User: A tryptophan on one of the target's helices offers its broad ring to several residues of a nanobody. The target is N-(5'-phosphoribosyl)anthranilate isomerase from Rhodobacterales, possibly just one domain of it.

Target sequence: MLVKSPNHAREWIDQVFAAKSVARGGIVRRSVAWVEHEIGRGRFIQEVEARGFHLLECGGQFIVICNRRPIRNLV

Starting nanobody: QVQLQESGGGLVQAGGSLRVSCAASGRTSSIYIVAWFRQAPGKEREFLAAMTRRDFTEYGDSVRGRFTISRDYAKNSVDLQLDGLRPEDTAVYYCAATDLPVEMDDPENYDYWGQGTQVTVSS

Predicted starting complex, target first:
């Protein structure tokens, strides 16, 4: 069973947001199951919010839009 | 600095099974995700399965329930057990690896690739 420590969660999430697409304000996608396995849903939501990014959940995937520009839902 | 070698491919009858293995050498302590992809002629690489260093696993929709990824500690390999094989599973099977926790199903996220092993399923 996975044992999570504060250092693990911080390190894991920092590596997620170190991806090149994040630096360009792009989109990253992560399996909800994987996020829950590594750090938990709540911590992930908190980390996305802290960065001012946008978060969607669809089809078992978290979708993070890694910029602070306004979202306009067209449908 | 990381070399991946697939083995275990071959010819098998429909309904049969094979186990393909991915052995890594070089600076392997940094590897975080090992994944299996396949590519049939004229098609794009298809994600099959991945395993993280912390033993989380994820499967592609087309193979869920038939293929099983596992770590073989005796061989220091990441294996894919292929069960219930069909002619449409015929492809070159590739092992890939990355040292970051990135999207598992995107082949562009993987820095290291093996040469591939051919799996051929006859009817």
């Amino acid at each position: 069973m996975l044992v999570k420590s504060p250092n693990h969660a911080r390190e894991w999430i920092d590596q997620v947001f170190a991806a090149k697409s994040v630096a360009r304000g792009g989109i990253v996608r992560r399996s909800v199951a994987w996020v829950e396995h590594e750090i938990g849903r709540g911590r992930f939501i908190q980390e996305v919010e802290a960065r001012g990014f946008h978060l969607l959940e669809c089809g078992g995937q978290f979708i993070v839009i890694c910029n602070r520009r306004p979202i306009r839902n067209l449908v | 600095q990381v070399q991946l070698q697939e083995s275990g491919g071959g010819l098998v009858q429909a309904g049969g099974s094979l186990r393909v293995s991915c052995a890594a050498s070089g600076r392997t302590s940094s590897i975080y995700i090992v994944a299996w992809f396949r590519q049939a002629p004229g098609k794009e690489r298809e994600f099959l399965a991945a395993m993280t260093r912390r033993d989380f696993t994820e499967y592609g929709d087309s193979v869920r329930g038939r293929f099983t990824i596992s770590r073989d500690y005796a061989k220091n390999s990441v294996d894919l057990q292929l069960d219930g094989l069909r002619p449409e599973d015929t492809a070159v099977y590739y092992c890939a690896a990355t040292d970051l926790p990135v999207e598992m199903d995107d082949p562009e996220n993987y820095d290291y690739w093996g040469q591939g092993t051919q799996v051929t399923v006859s009817s």

How do the two meet?

Advisor: All structures and binding outcomes here come from computer modelling, with nothing measured at the bench. Numbering runs sequentially along each chain, without an antibody scheme.

That tryptophan is the target's W34, and the binder's I33, T52, F56, P101 and M104 lie against it. Nearby, binder Y32 and R54 both engage target E38, while binder E103 and D105 form salt bridges with target R30 and R29, respectively. Each variant is compared with the reference, the best design so far.

User: What happens with F56L and M104I in the binder?

Advisor: Predicted affinity is lower. In the reference, F56 in CDR2 rests on the target's A33, W34 and H37, and M104 in CDR3 also touches W34. The variant has no reliable pose. Losing a flat ring or adding a branch near the backbone could spoil the fit, but the two edits cannot be separated.

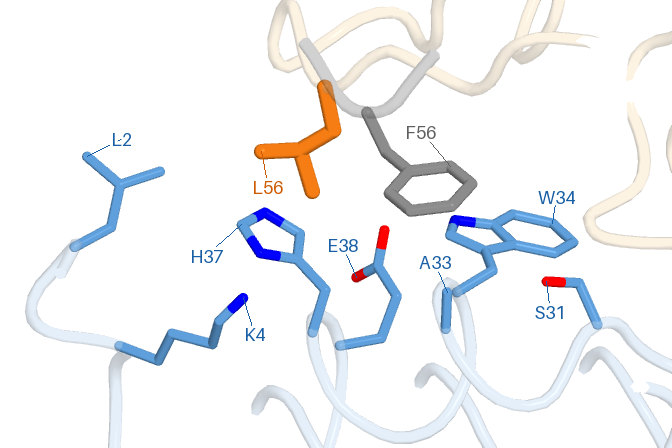
F56L near target A33, W34 and H37, with the old side chain gray, the new one orange and target residues blue. In every panel, a dashed line is a polar contact in that particular model; the text goes by what most predictions agree on, which may be fewer bonds.

User: What about Y32P, R54H and D105Y together?

Advisor: They are predicted to weaken binding. The edits replace Y32, which hydrogen-bonds to target W12 and E38, and the salt-bridge partners of target E38 and R29. Proline may also constrain CDR1. The model cannot place this variant with confidence, and no single edit can be blamed.

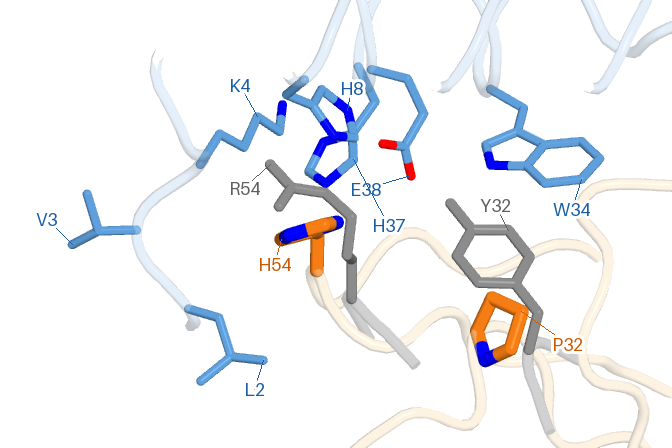
R54H and Y32P near target H8, H37 and E38.

User: And D99S alone?

Advisor: Predicted affinity is about the same. Neither aspartate nor serine at this CDR3 position keeps a steady contact with the target, so the charge seems dispensable.

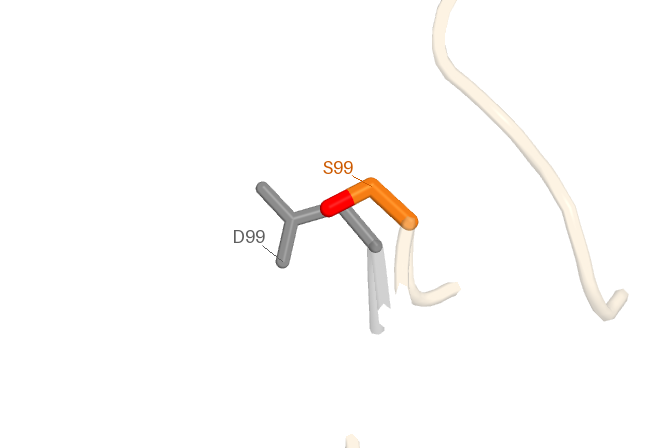
D99S, with no target residue close enough to draw.

User: How does R54N fare?

Advisor: It is level with the reference by the score. R54 touches the target's L2, hydrogen-bonds to H8 and H37, and forms a salt bridge with E38. The shorter, neutral asparagine cannot keep that bridge, yet no cost shows. The variant's pose is uncertain, so contacts do not explain why.

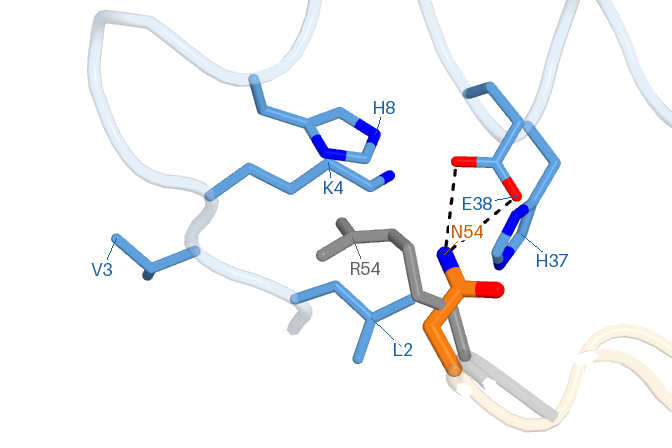
R54N near target L2, H8, H37 and E38.

User: What does D105S do?

Advisor: Its predicted effect is negative. D105 in CDR3 pairs with R29 on a target strand, and serine has no charge to offer. No dependable pose emerges, but the lost salt bridge is the likely cause.

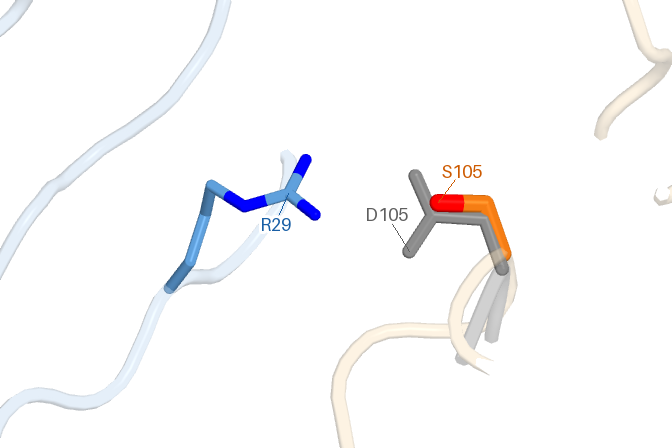
D105S beside target R29.

User: Suppose R54N, F56Y and D99S are combined.

Advisor: Predicted affinity is higher, and this variant becomes the reference. Y56 keeps the ring's packing on the target's A33, W34 and H37, and adds hydrogen bonds to target S31 and the W34 backbone. N54 hydrogen-bonds to target E38, while S99 only grazes target Q15. The other two edits are neutral alone, which makes the tyrosine's hydroxyl an appealing explanation, though F56Y is not isolated.

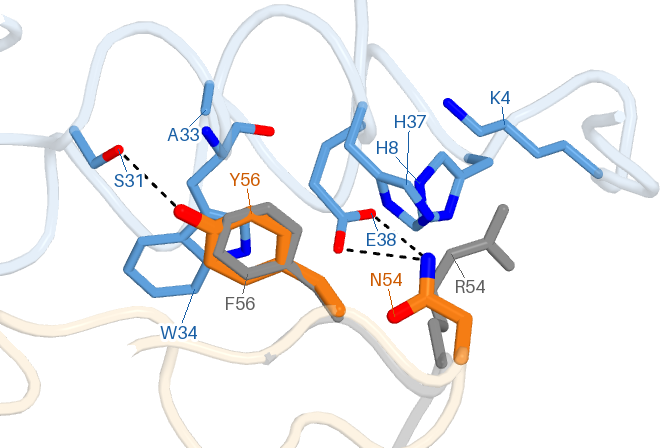
R54N and F56Y near target S31, W34, H37 and E38.

User: What comes of Y32M with M51Y?

Advisor: The pair is predicted to strengthen binding, so both edits are carried forward. M32 gives up the tyrosine's hydrogen bonds to target W12 and E38 and its packing on W34, making only faint contacts. Y51 brushes target L2, where methionine had no steady contact. Elsewhere, binder Y56 loses its backbone bond to target W34, but binder A24 and T28 now meet target M1, and binder V34 meets target L2. The gain may come from this hold on the target's N-terminus, though neither edit can be credited alone.

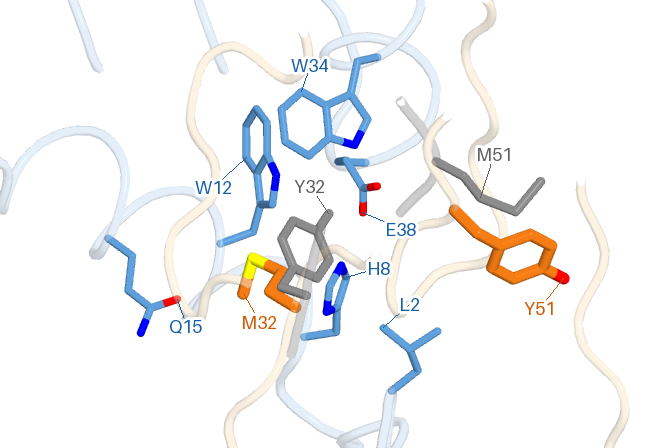
Y32M and M51Y near target L2, H8, W12 and E38.

User: Does T28I change anything?

Advisor: Predicted binding is essentially unchanged, and T28 stays. Threonine in CDR1 lies against target M1, whereas isoleucine only skims M1 and L2. Binder N76 gains a hydrogen bond to the M1 backbone, perhaps offsetting the looser contact.

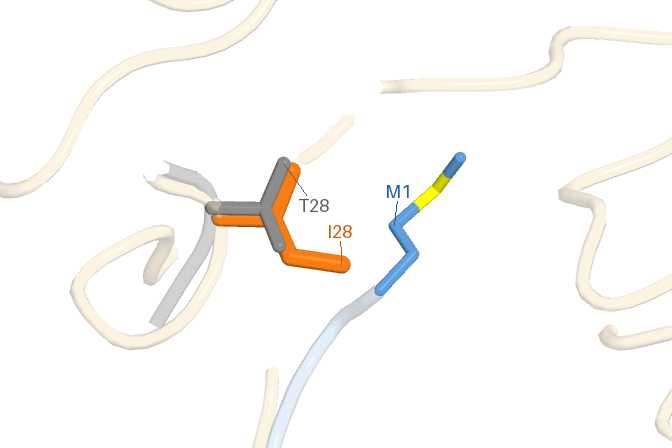
T28I beside target M1.

User: How about T52R with S99L?

Advisor: This variant is far inferior by the score. T52 in CDR2 sits against target W34, while S99 makes only slight contact with target Q15. Both replacements are larger, and the pose becomes unreliable. Arginine may crowd the tryptophan, but leucine could contribute too.

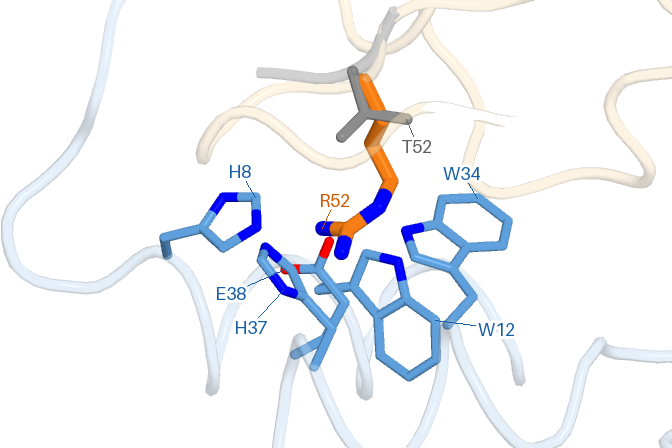
T52R overlaid on the reference pose, near target W12, W34 and E38.

User: And Y56G, P101E and V102M?

Advisor: Predicted affinity is much lower, with no trustworthy pose. Glycine removes the ring that covers the target's A33, W34 and H37. Glutamate replaces a proline nestled among target W12, Q15, V16 and W34. V102 has only light contact with target R30 and W34, so the first two edits are the likelier causes.

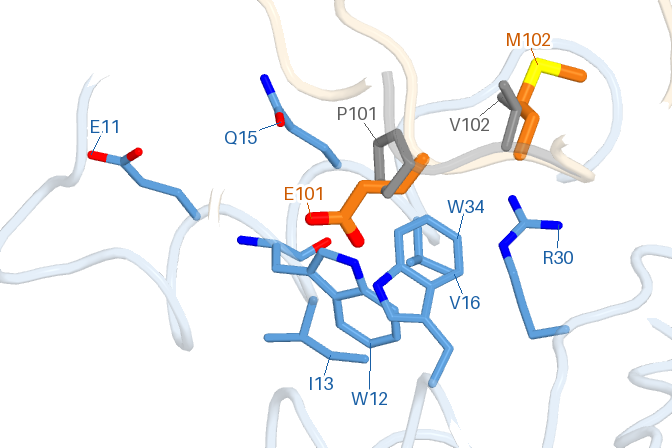
P101E and V102M overlaid on the reference pose, near target W12, R30 and W34.

User: What does P101E do by itself?

Advisor: Its predicted effect is strongly negative, so this edit suffices for a large loss. Besides packing between the target's helices, P101 makes a backbone hydrogen bond to target R30. The variant cannot be placed reliably, but burying a carboxylate among two tryptophans and a valine is probably costly.

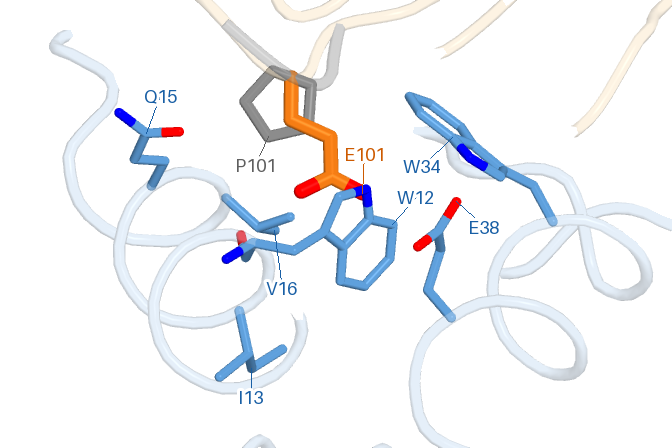
P101E overlaid on the reference pose, near target W12, V16 and W34.

User: What if I33L, T52L and Y56L go in together?

Advisor: They are predicted to weaken binding greatly, and no clear pose remains. All three original residues touch target W34, and Y56 also hydrogen-bonds to target S31. Leucine is hydrophobic but shaped differently from each, which suggests that this surface needs a specific fit. The individual costs are unknown.

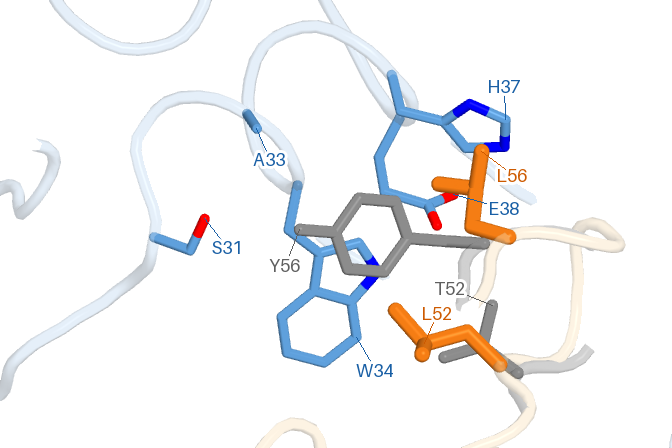
Y56L and T52L overlaid on the reference pose, near target S31, W34 and H37.

User: How does R53L compare?

Advisor: It is inferior by the score. In the reference, R53 in CDR2 lies along the target's L2, V3, K4 and H8, hydrogen-bonds to the V3 backbone and forms a salt bridge with E11. Leucine keeps the packing but loses both polar links. New packing by binder Y51 on target L2 and binder N54 on target E38 does not compensate, so arginine's charged tip appears to matter.

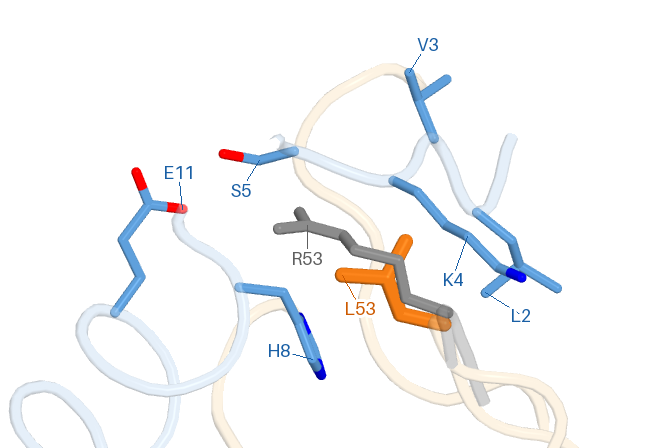
R53L near target L2, V3, K4, H8 and E11.

User: And M104L?

Advisor: The predicted effect is positive, making this the new reference. Leucine rests on target W34 as methionine does, and its less flexible side chain may suit the ring better. Farther off, binder I31 gains a backbone-to-backbone hydrogen bond with target L2, binder Y51 packs on that leucine, and binder E58 hydrogen-bonds to target S31. Binder A24 loses touch with target M1. The benefit may therefore involve a resettling of the wider interface.

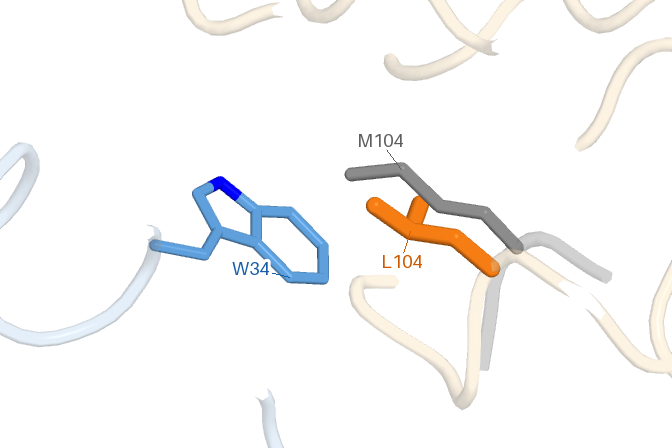
M104L beside target W34.

User: What about S30R in the binder?

Advisor: The predicted effect is neutral, so serine stays. Neither side chain at this CDR1 position holds a contact with the target, leaving the added charge without a partner there.

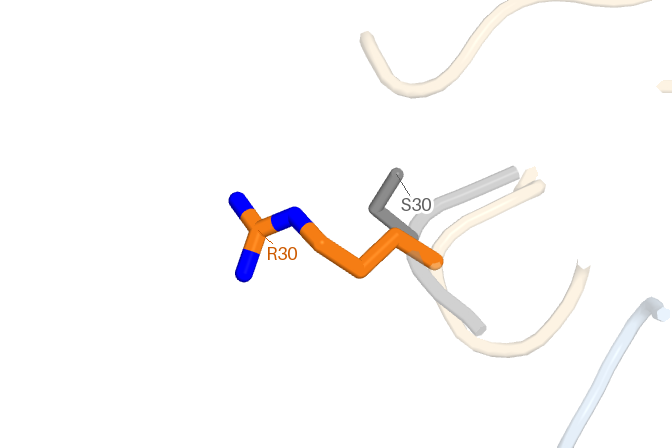
S30R, with no target residue near enough to show.

User: How does T52K fare?

Advisor: Predicted affinity is far lower. A long, charged lysine replaces the compact threonine against target W34, and the pose is no longer dependable. Arginine and leucine here also appear in much poorer variants, so limited room is a plausible common cause, although only lysine is tested alone.

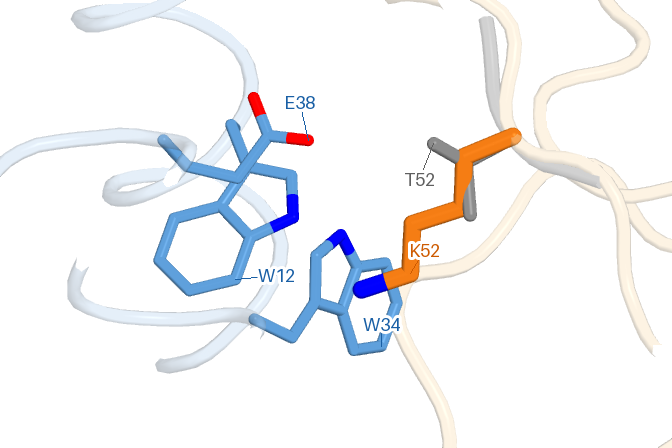
T52K overlaid on the reference pose, near target W12, W34 and E38.

User: What does P101H do?

Advisor: It ties with the reference by the score, and proline is retained. Histidine preserves the packing on target W12, Q15, V16 and W34 and the backbone bond to R30, adding hydrogen bonds to W12 and R30. Other contacts shift both ways: binder Y56 regains its bond to the backbone of target W34, for instance, while binder I33 loses that tryptophan. The pocket seems to accept a largely uncharged ring much more readily than glutamate.

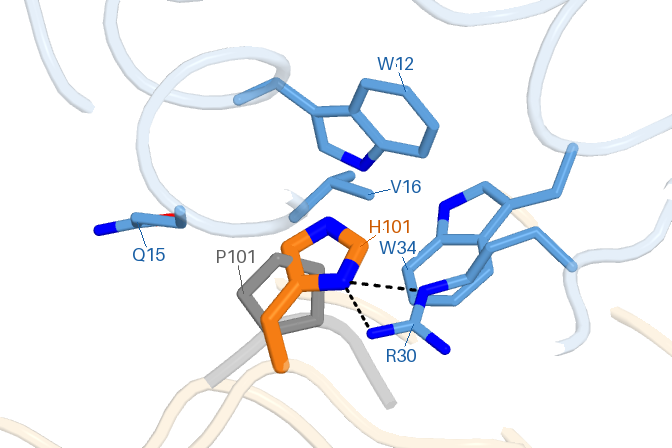
P101H among target W12, Q15, V16, R30 and W34.

User: What happens with the binder edits S29V, I31G and R53Y?

Advisor: Together they are predicted to weaken binding sharply. V29 loses serine's faint contact with target V3. G31 loses both the packing on target M1 and the backbone bond with L2. Y53 gives up arginine's contacts, including the salt bridge to target E11, and merely brushes W12 and Q15. Binder T28 and V34 also release the target's N-terminus. That lost grip probably explains the drop, though it cannot be assigned to one edit.

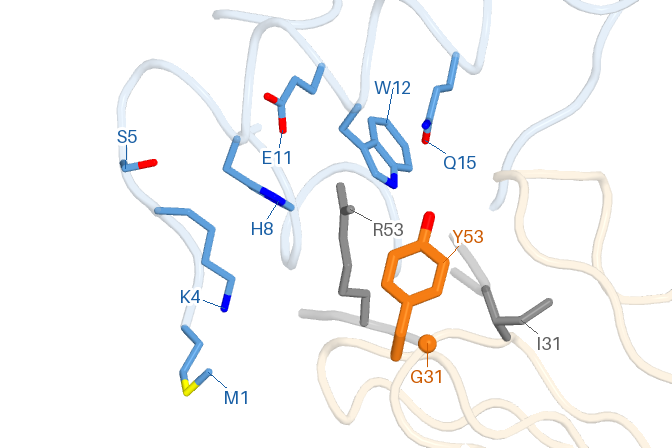
R53Y and I31G near target M1, K4, H8 and E11.

User: And D55Y, Y56G and S99F?

Advisor: The predicted effect is heavily negative, with no settled pose. The edits remove D55's salt bridge to target K4, strip Y56's ring from target W34 and H37, and add bulk near target Q15. Both variants containing Y56G fare much worse, but neither isolates it.

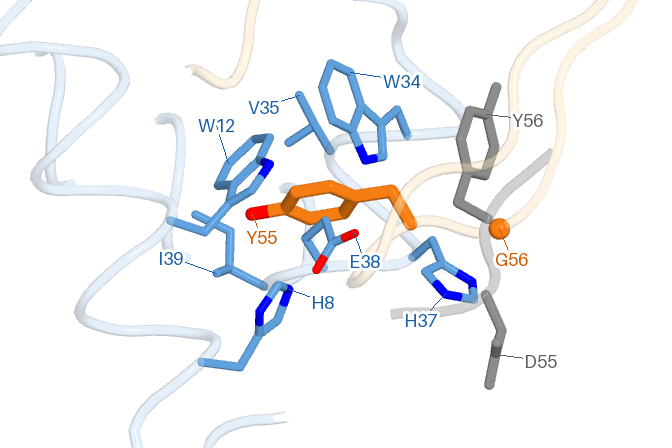
Y56G and D55Y overlaid on the reference pose, near target W34, H37 and E38.

User: Which design is best overall?

Advisor: The one carrying Y32M, M51Y, R54N, F56Y, D99S and M104L. Its predicted affinity is far higher than the starting design's, although confidence in the modelled interface is only moderate.

Final sequence: QVQLQESGGGLVQAGGSLRVSCAASGRTSSIMIVAWFRQAPGKEREFLAAYTRNDYTEYGDSVRGRFTISRDYAKNSVDLQLDGLRPEDTAVYYCAATSLPVELDDPENYDYWGQGTQVTVSS

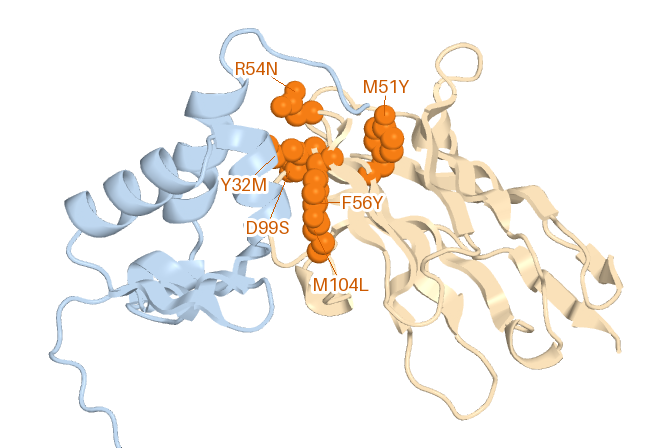
The whole final complex, with the target pale blue, the binder pale orange and side chains that differ from the start shown as orange spheres.

User: So what does this target want from a binder?

Advisor: The predictions favor a close fit around target W34. That means binder I33, a compact threonine at 52, tyrosine at 56 reaching to target S31, leucine at 104, and proline or histidine at 101.

They also favor a hold on the target's M1 and L2, supplied by binder T28, I31, V34 and Y51, with framework R71 and V78. Around these patches, binder R53 pairs with target E11, and binder D105 with target R29; both pairings have support from single edits. Binder D55 and E103 add salt bridges to target K4 and R30, though neither is tested alone.

The edits to avoid, by these predictions, are lysine at binder position 52, glutamate at 101, and removal of the charge at 53 or 105. Other bulky residues at 52 and loss of the ring at 56 also look unfavorable, on evidence from combined edits.